Mutating a nanobody against an Alcaligenes HIT family protein

The starting design is a 121-residue nanobody with no reliably predicted position on its target, a HIT family protein from Alcaligenes. All structures and binding effects here are computed estimates, not measurements.

Target: MSTHACPLCALKPDQWLWSGSGLQVLAVTDSPFPGYTRVIWQDHVAEMTDLSEEQRQHIMAAVYVVEQTQREQLGVAKINLAQFGNQVPHLHWHIIPRWKNDPFFPDSAWSPAPTRTEEQKQSWASHEQRLLEHVGEYQQALRTALEARFKH

Starting design: QVQLQESGGGLVQPGGSLRLSCAASGRTIDRYSMSWFRQAPGKEREFVAVAGAYRRTIFYADSVQGRFTVSRDDAKNTVYLQMNSLKPEDTAVYYCAISLFLDFFGEYLYWGQGTQVTVSA

Here is the predicted structure of the unmutated complex.
């Protein structure tokens, strides 16, 4: 995929939560996981081992800031970290907050959703609503943490 | 496995209308975001519209806002693109695609074969 066809290369400043130090941080808004966040290496690089050891540590530091902020703000049962890129070969990490009653637990976000009872659906619907009301506070906390870590 | 088949393309005069369909088989689409993309000769594939799976968010590229309408009928396992006020610039092969998550820049799991839309006098 050329850089012109890469949607991550085409990101504009109003589309990300935070940008700095060769990194971009993006919210995933139409997902079953409120607070789902991506950390993107700004330049078009396909694999972690295309980066130097320092660069690998650099992007992972941002991933860990996102993970820690989700743990502090969203009452998660687990965090899932993943790097794929089969369709968009531009280095980006998924940081996905998970709850025991989310629509996919214990399966991955990429698996088919399990069948759920009406009680399970309602439990998640109520929980999701509370999470969505808090997402703005999570995102502000995340921006503050990223500024503190990467702007000295 | 999911297969996607677009239909409804054709030749139309400027100002005309077409309705594209994308029928899915293999799995129900109720948990997938359904998107339309297009690719004109010599150009890169570009986003057109999306009907979100989870929050039912609908979003359009600026170039088609107000002229195109995306909709879905989960019972028929089909997504539609109503294209009105067509312009020569809309000439392209139109593809549908599905994804579990969508923010324009998500990973698309499956793509259709495409249907040709040609707008000319």
């Amino acid at each position: 995929m050329s850089t012109h066809a890469c949607p991550l290369c085409a990101l504009k400043p109003d589309q990300w939560l935070w940008s700095g130090s060769g990194l971009q941080v993006l919210a995933v808004t139409d997902s079953p996981f409120p607070g789902y966040t991506r950390v993107i290496w700004q330049d078009h690089v396909a694999e972690m081992t295309d980066l130097s050891e320092e660069q690998r540590q650099h992007i992972m530091a941002a991933v860990y800031v996102v993970e820690q902020t989700q743990r502090e703000q969203l009452g998660v049962a687990k965090i899932n970290l993943a790097q794929f890129g089969n369709q968009v070969p531009h280095l980006h990490w998924h940081i996905i907050p998970r709850w025991k009653n989310d629509p996919f637990f214990p399966d991955s976000a990429w698996s088919p959703a399990p069948t759920r009872t009406e009680e399970q659906k309602q439990s998640w619907a109520s929980h999701e609503q509370r999470l969505l009301e808090h997402v703005g506070e999570y995102q502000q906390a995340l921006r503050t943490a990223l500024e503190a870590r990467f702007k000295h | 496995q999911v297969q996607l088949q677009e239909s409804g393309g054709g030749l139309v005069q400027p100002g005309g209308s077409l309705r594209l369909s994308c029928a899915a088989s293999g799995r129900t689409i109720d948990r997938y975001s359904m998107s339309w993309f297009r690719q004109a000769p010599g150009k890169e594939r570009e986003f057109v519209a999306v009907a979100g799976a989870y929050r039912r968010t609908i979003f359009y590229a600026d170039s088609v806002q107000g002229r195109f309408t995306v909709s879905r009928d989960d019972a028929k396992n089909t997504v539609y693109l109503q294209m009105n006020s067509l312009k020569p610039e809309d000439t392209a092969v139109y593809y549908c695609a599905i994804s579990l998550f969508l923010d324009f820049f998500g990973e698309y799991l499956y793509w259709g074969q495409g249907t040709q839309v040609t707008v000319s006098a």

Residues are numbered sequentially along each chain, not by an antibody scheme. Every mutation is in the nanobody, and each variant is built on and compared with the working design, the best so far.

Q: Could Y54K+L100Y+F101I+E107S weaken the interaction with the target?

A: Yes, it likely does. CDR2 gains a positive charge, while CDR3 shuffles hydrophobic side chains and loses an acid. Neither design has a settled pose, so contacts cannot explain the drop.

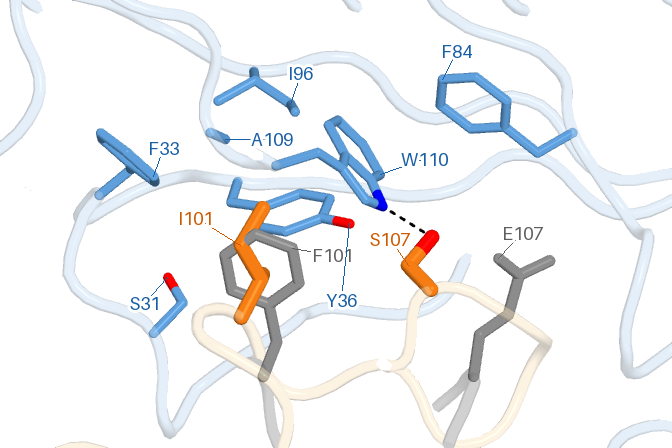
F101I and E107S with target F33, Y36 and W110, showing old side chains in gray, new ones in orange and target residues in blue. Only one of the repeated predictions is pictured each time, with dashes for its possible hydrogen bonds; the discussion ignores those that don't recur across predictions.

Q: Can I order Y54D+D103Y without worrying about losing binding?

A: No, binding likely drops. In effect, a CDR2 tyrosine and a CDR3 aspartate trade places, and the pose stays uncertain.

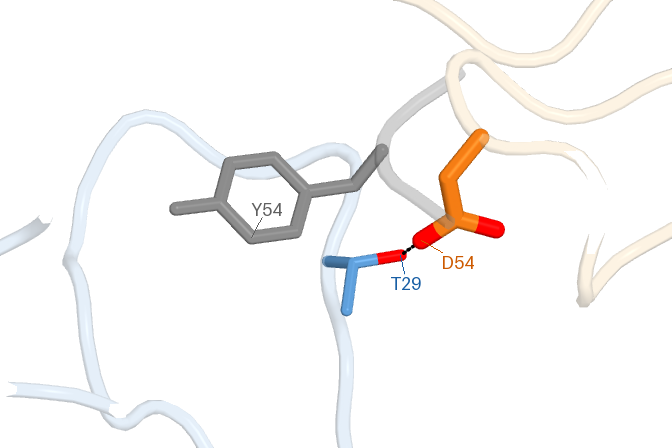
Y54D with target T29, the old binder overlaid on the new pose.

Q: Is S33A+M34A+L102F+F105L a stronger binder than the working design?

A: No, it is predicted to be equivalent. Trimming CDR1 and exchanging leucine and phenylalanine in CDR3 yields no trustworthy interface, so the starting design stays.

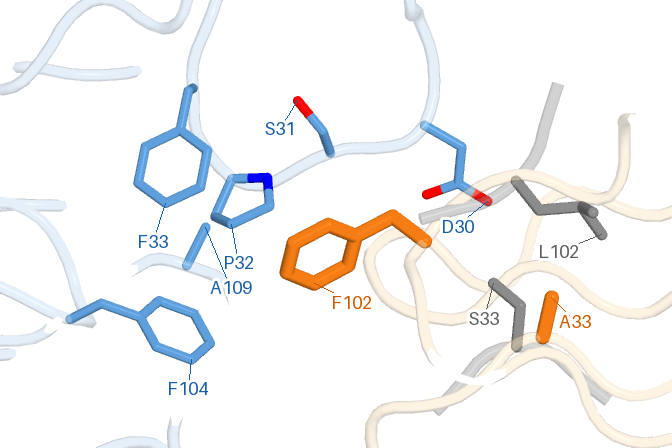
L102F and S33A with target D30, S31, P32 and F33.

Q: Could S33R+F101K+E107K weaken the interaction?

A: Yes, probably. CDR1 and CDR3 become more positive, but without a dependable pose the loss cannot be traced to contacts.

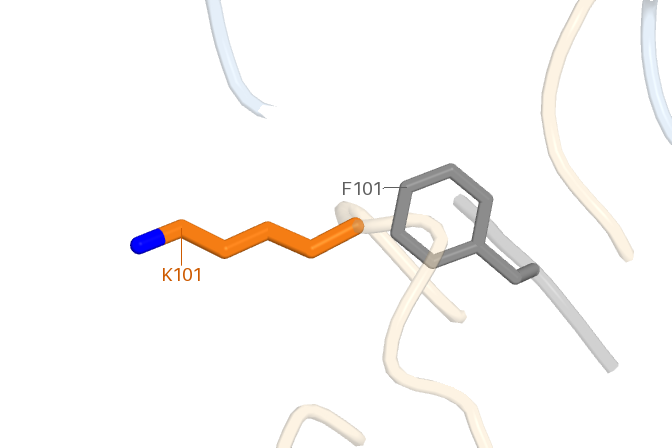
F101K, the old binder overlaid on the new pose, with no target residue close enough to draw.

Q: Can I order R31K+G52A+G106L+Y108N without risking binding?

A: No, binding is expected to fall. Among these changes across all three loops, two remove flexible glycines, though the placement remains too uncertain to assign a cause.

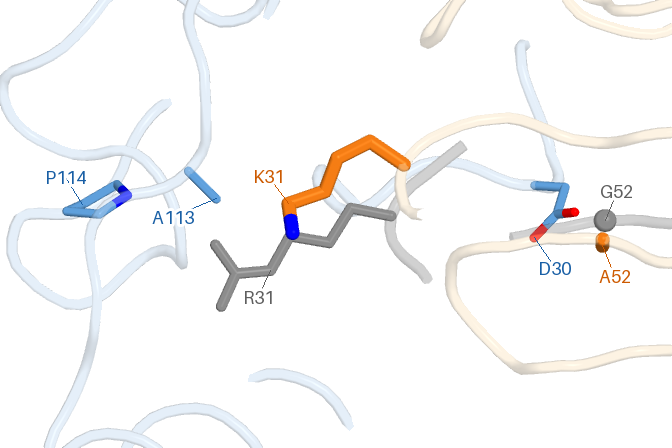
R31K and G52A with target D30, A113 and P114.

Q: Is R55I+F104Y a stronger binder?

A: No, it is predicted to be weaker. CDR2 loses a charge and CDR3 gains a hydroxyl, again with no reliable contacts to interpret.

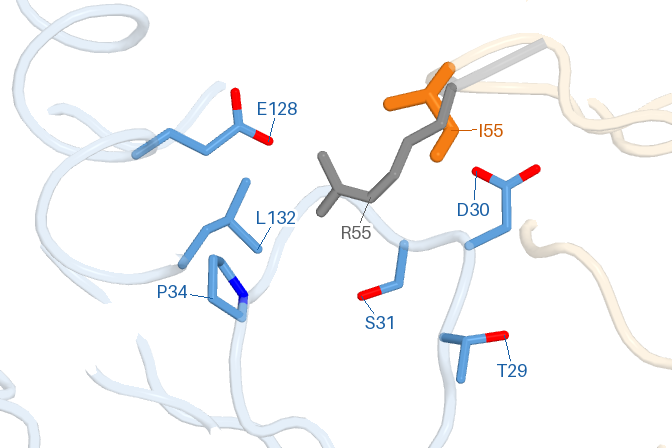
R55I with target T29, D30, E128 and L132.

Q: Could L102W+D103G weaken the interaction?

A: Unlikely; it should strengthen it greatly, and a defined pose appears. In CDR3, the backbone of W102 hydrogen bonds with the backbone of target T29 and D30, while G103 lightly brushes target L26 through T29 and R38. Glycine may let the loop lie close enough for this pairing, though neither mutation is tested alone. This becomes the working design.

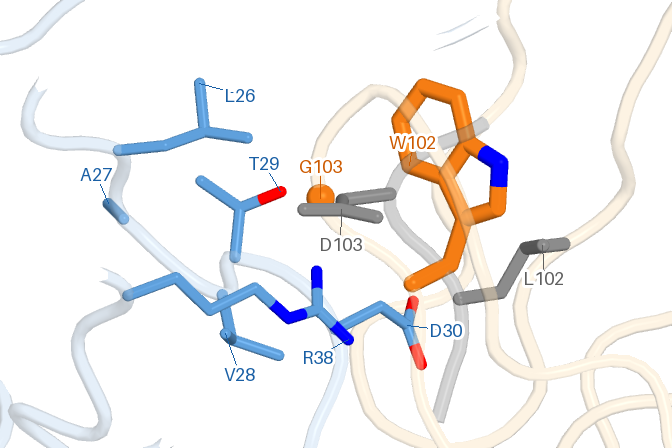
L102W and D103G with target L26 through D30 and R38.

Q: Can I order L100K+F101Y without worrying about binding?

A: No, binding likely drops sharply. In CDR3, L100 rests against target W110, and F101 nestles among target S31, P32, F33, Y36, A109 and W110. The variant loses its defined pose. A charge beside this largely hydrophobic patch could be costly, but the two mutations are not separated.

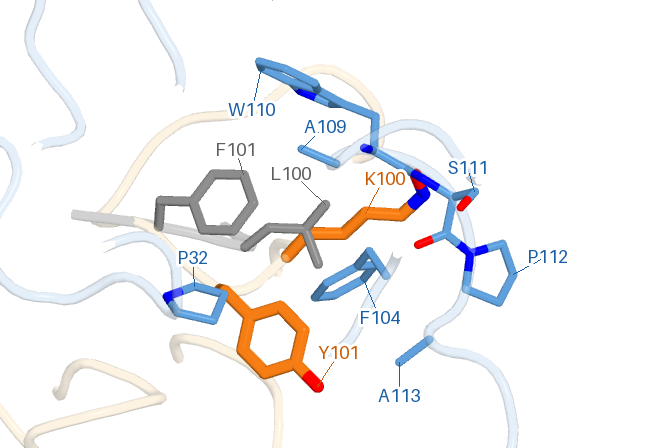
F101Y and L100K with target P32, A109 and W110.

Q: Is R31T+F105L a stronger binder?

A: No, it is predicted to be much weaker. R31 in CDR1 leans on target F104 and hydrogen bonds to the backbone of target A109 and S111; the shorter threonine makes no lasting contact. F105 in CDR3 sits among target P7, L8, L26, R38, V88 and H92, whereas leucine only grazes target Q15 and R38. The pose shifts, and either loss could be responsible.

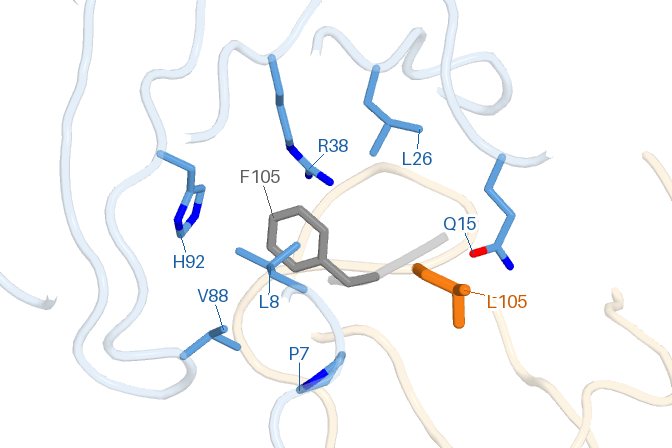
F105L with target P7, L8, L26, R38, V88 and H92.

Q: Could R55P+F59H+G106T weaken the interaction?

A: Yes, probably by a lot, and the pose becomes uncertain. R55 in CDR2 forms a salt bridge with target E128 and a backbone hydrogen bond to target D30. Proline has neither the charge nor a backbone NH, making it a plausible cause, since F59 and G106 have only marginal contacts.

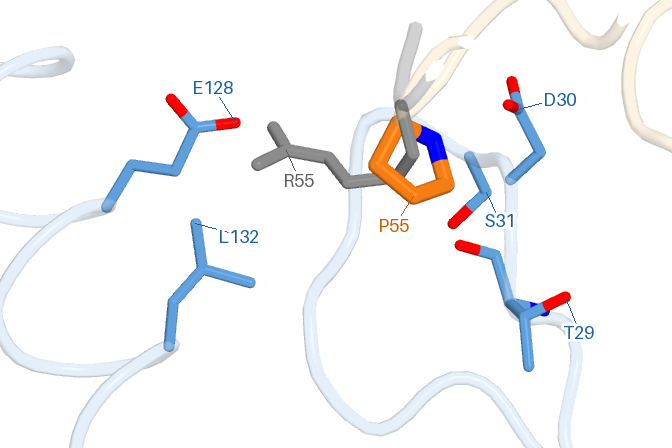
R55P with target D30, E128 and L132, the variant overlaid on the earlier pose.

Q: Can I order D30S+Y54W+F104G without fear of losing binding?

A: Yes, binding should improve. W54 keeps the tyrosine's contacts with target D30, S31 and P32 and also reaches target F104. The nanobody's G104 replaces a ring lying against target Q15 with a backbone hydrogen bond to it. Position 30 in CDR1 makes no stable contact either way. The gain comes despite a lost salt bridge between framework D62 and target K12, and all three mutations carry forward.

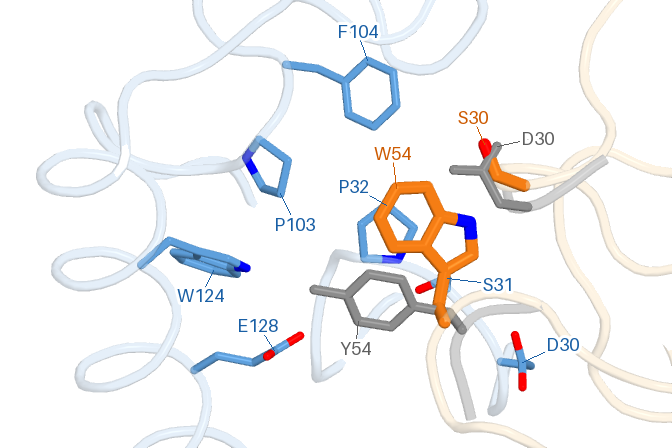
Y54W and D30S with target D30, S31, P32 and F104.

Q: Is W54Y+F101Y+F105Y+Y108I a stronger binder?

A: Yes, it is predicted to be stronger, and becomes the working design. The restored Y54 now hydrogen bonds to target W124 and E128. Y101 keeps most of the phenylalanine's packing and adds a hydrogen bond to the backbone of target A109. Y105 reaches target V88 and H92, and both CDR3 tyrosines hydrogen bond to target R38 through their backbones. I108 settles against target Q87 and V88, where tyrosine only skimmed Q87.

No single mutation can claim the gain, but tolerating Y101 here points to L100K as the likelier problem in their earlier pairing.

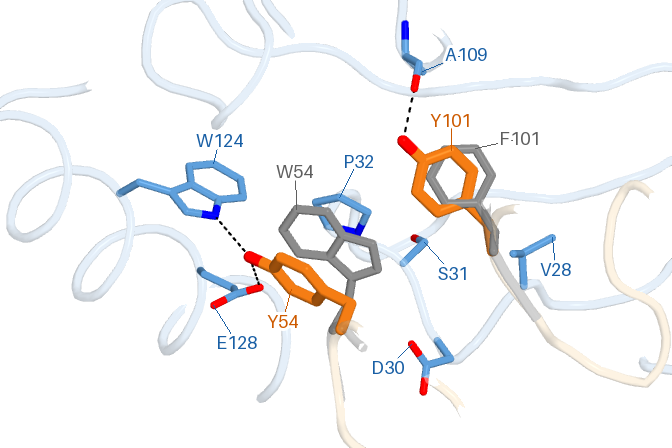
F101Y and W54Y with target S31, P32, A109, W124 and E128.

Q: Could G103E+Y105I+Y110K weaken the interaction?

A: Yes, it likely weakens it severely. E103 gains a salt bridge with target R38, but I105 retains only target P7 from the tyrosine's contacts, and K110 loses a faint touch on target Q87. Framework contacts with target A5 and P7 also disappear. The salt bridge apparently cannot offset the lost packing.

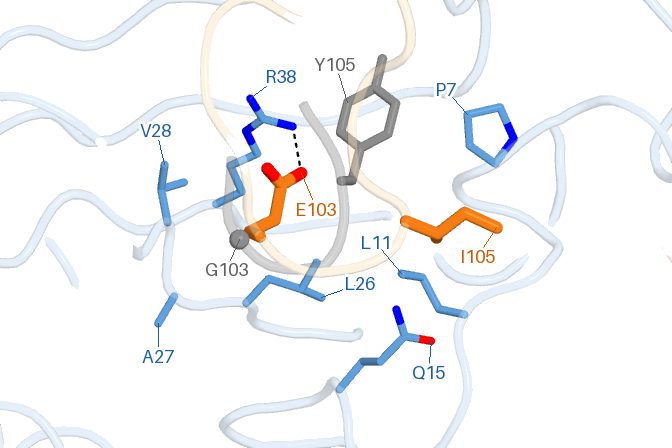
Y105I and G103E with target P7, L26 and R38.

Q: Can I order R31G+R55Y+T57H+G106E without risking binding?

A: No, binding is expected to fall steeply, and no clear pose remains. Both arginines go, removing R31's hydrogen bonds to the target backbone and R55's salt bridge with target E128. So does T57, a CDR2 residue hydrogen bonded to target D30. G106 hardly contacts the target, but the blame cannot be divided.

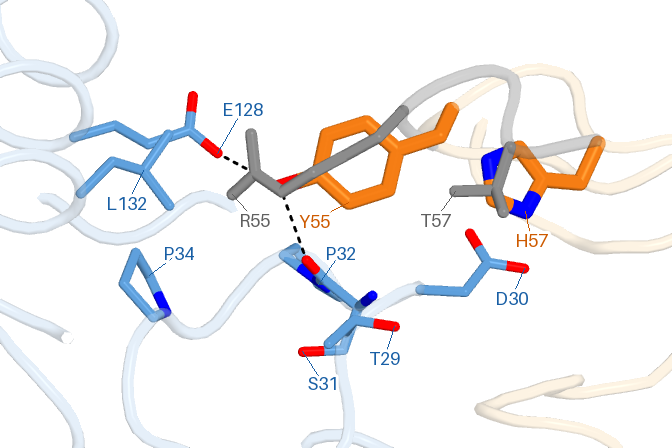
R55Y and T57H with target T29, D30, S31 and E128.

Q: Is Y101E+G106V+E107D+Y110N a stronger binder?

A: No, it is predicted to be far weaker, with a shifted pose. E101 gives up nearly all the tyrosine's packing, suggesting that an acid suits this patch poorly. E107 hydrogen bonds to target H92, H94 and the G85 backbone; the shorter aspartate pairs with target R38 instead. V106 picks up target Q15 and L26, while N110 has no persistent contact.

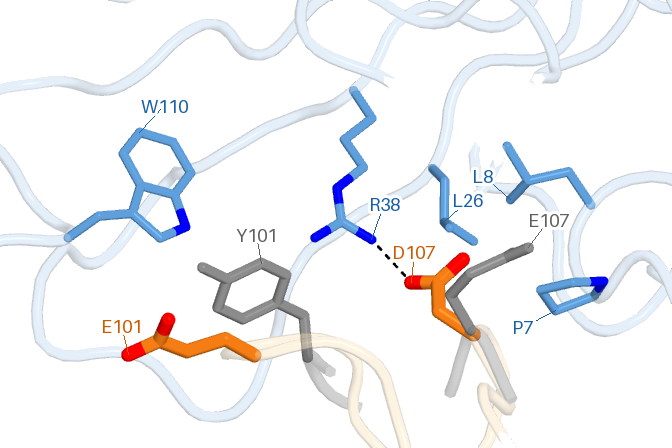
Y101E and E107D with target R38 and W110, the old binder overlaid on the new pose.

Q: Could I58T+L100K+Y105F weaken the interaction?

A: Yes, probably by a wide margin. K100 leaves target W110 and hydrogen bonds to target H92, but lies near the like-charged target R38. The pose moves, F105 loses the tyrosine's contacts, and position 58 stays off the interface. Phenylalanine at 105 fits in earlier designs, so lysine is again the likelier cause.

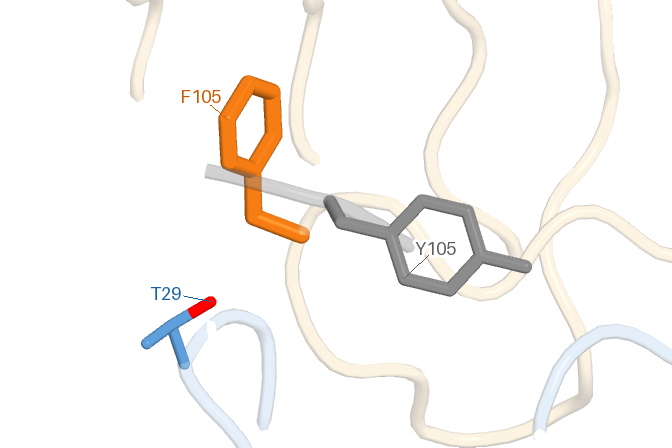
Y105F with target T29, the old binder overlaid on the new pose.

The best design overall carries D30S+F101Y+L102W+D103G+F104G+F105Y+Y108I, with position 54 back to tyrosine. It has a confidently modelled interface and is predicted to bind far better than the start.

Final design: QVQLQESGGGLVQPGGSLRLSCAASGRTISRYSMSWFRQAPGKEREFVAVAGAYRRTIFYADSVQGRFTVSRDDAKNTVYLQMNSLKPEDTAVYYCAISLYWGGYGEILYWGQGTQVTVSA

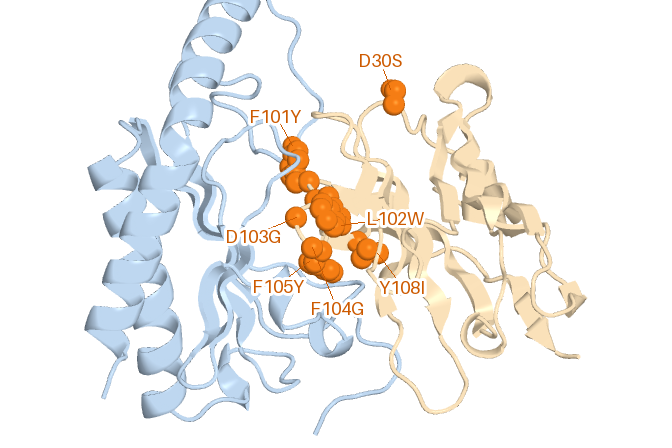
The whole final complex, with the target pale blue, the binder pale orange and side chains that differ from the start as orange spheres.

For this target, the predictions favor a CDR3 with aromatic rings at 101, against target P32, F33, Y36 and W110, and at 105, against target P7, L8 and V88. Between them, W102 and glycines at 103 and 104 accompany backbone pairing with target T29 and D30. They also favor hydrophobic L100 and I108, and E107 reaching target H92 and H94.

Elsewhere in the nanobody, the preferred design has R31 bonding to the target backbone, Y54 and R55 engaging target E128, and T57 holding target D30, while framework residues cover the target's N-terminal stretch. Although every mutation is tested in combination, the predictions argue against charges at 100 or 101, nonaromatic residues at 105, replacing R31 or R55, and trading aromatic packing for a salt bridge to target R38.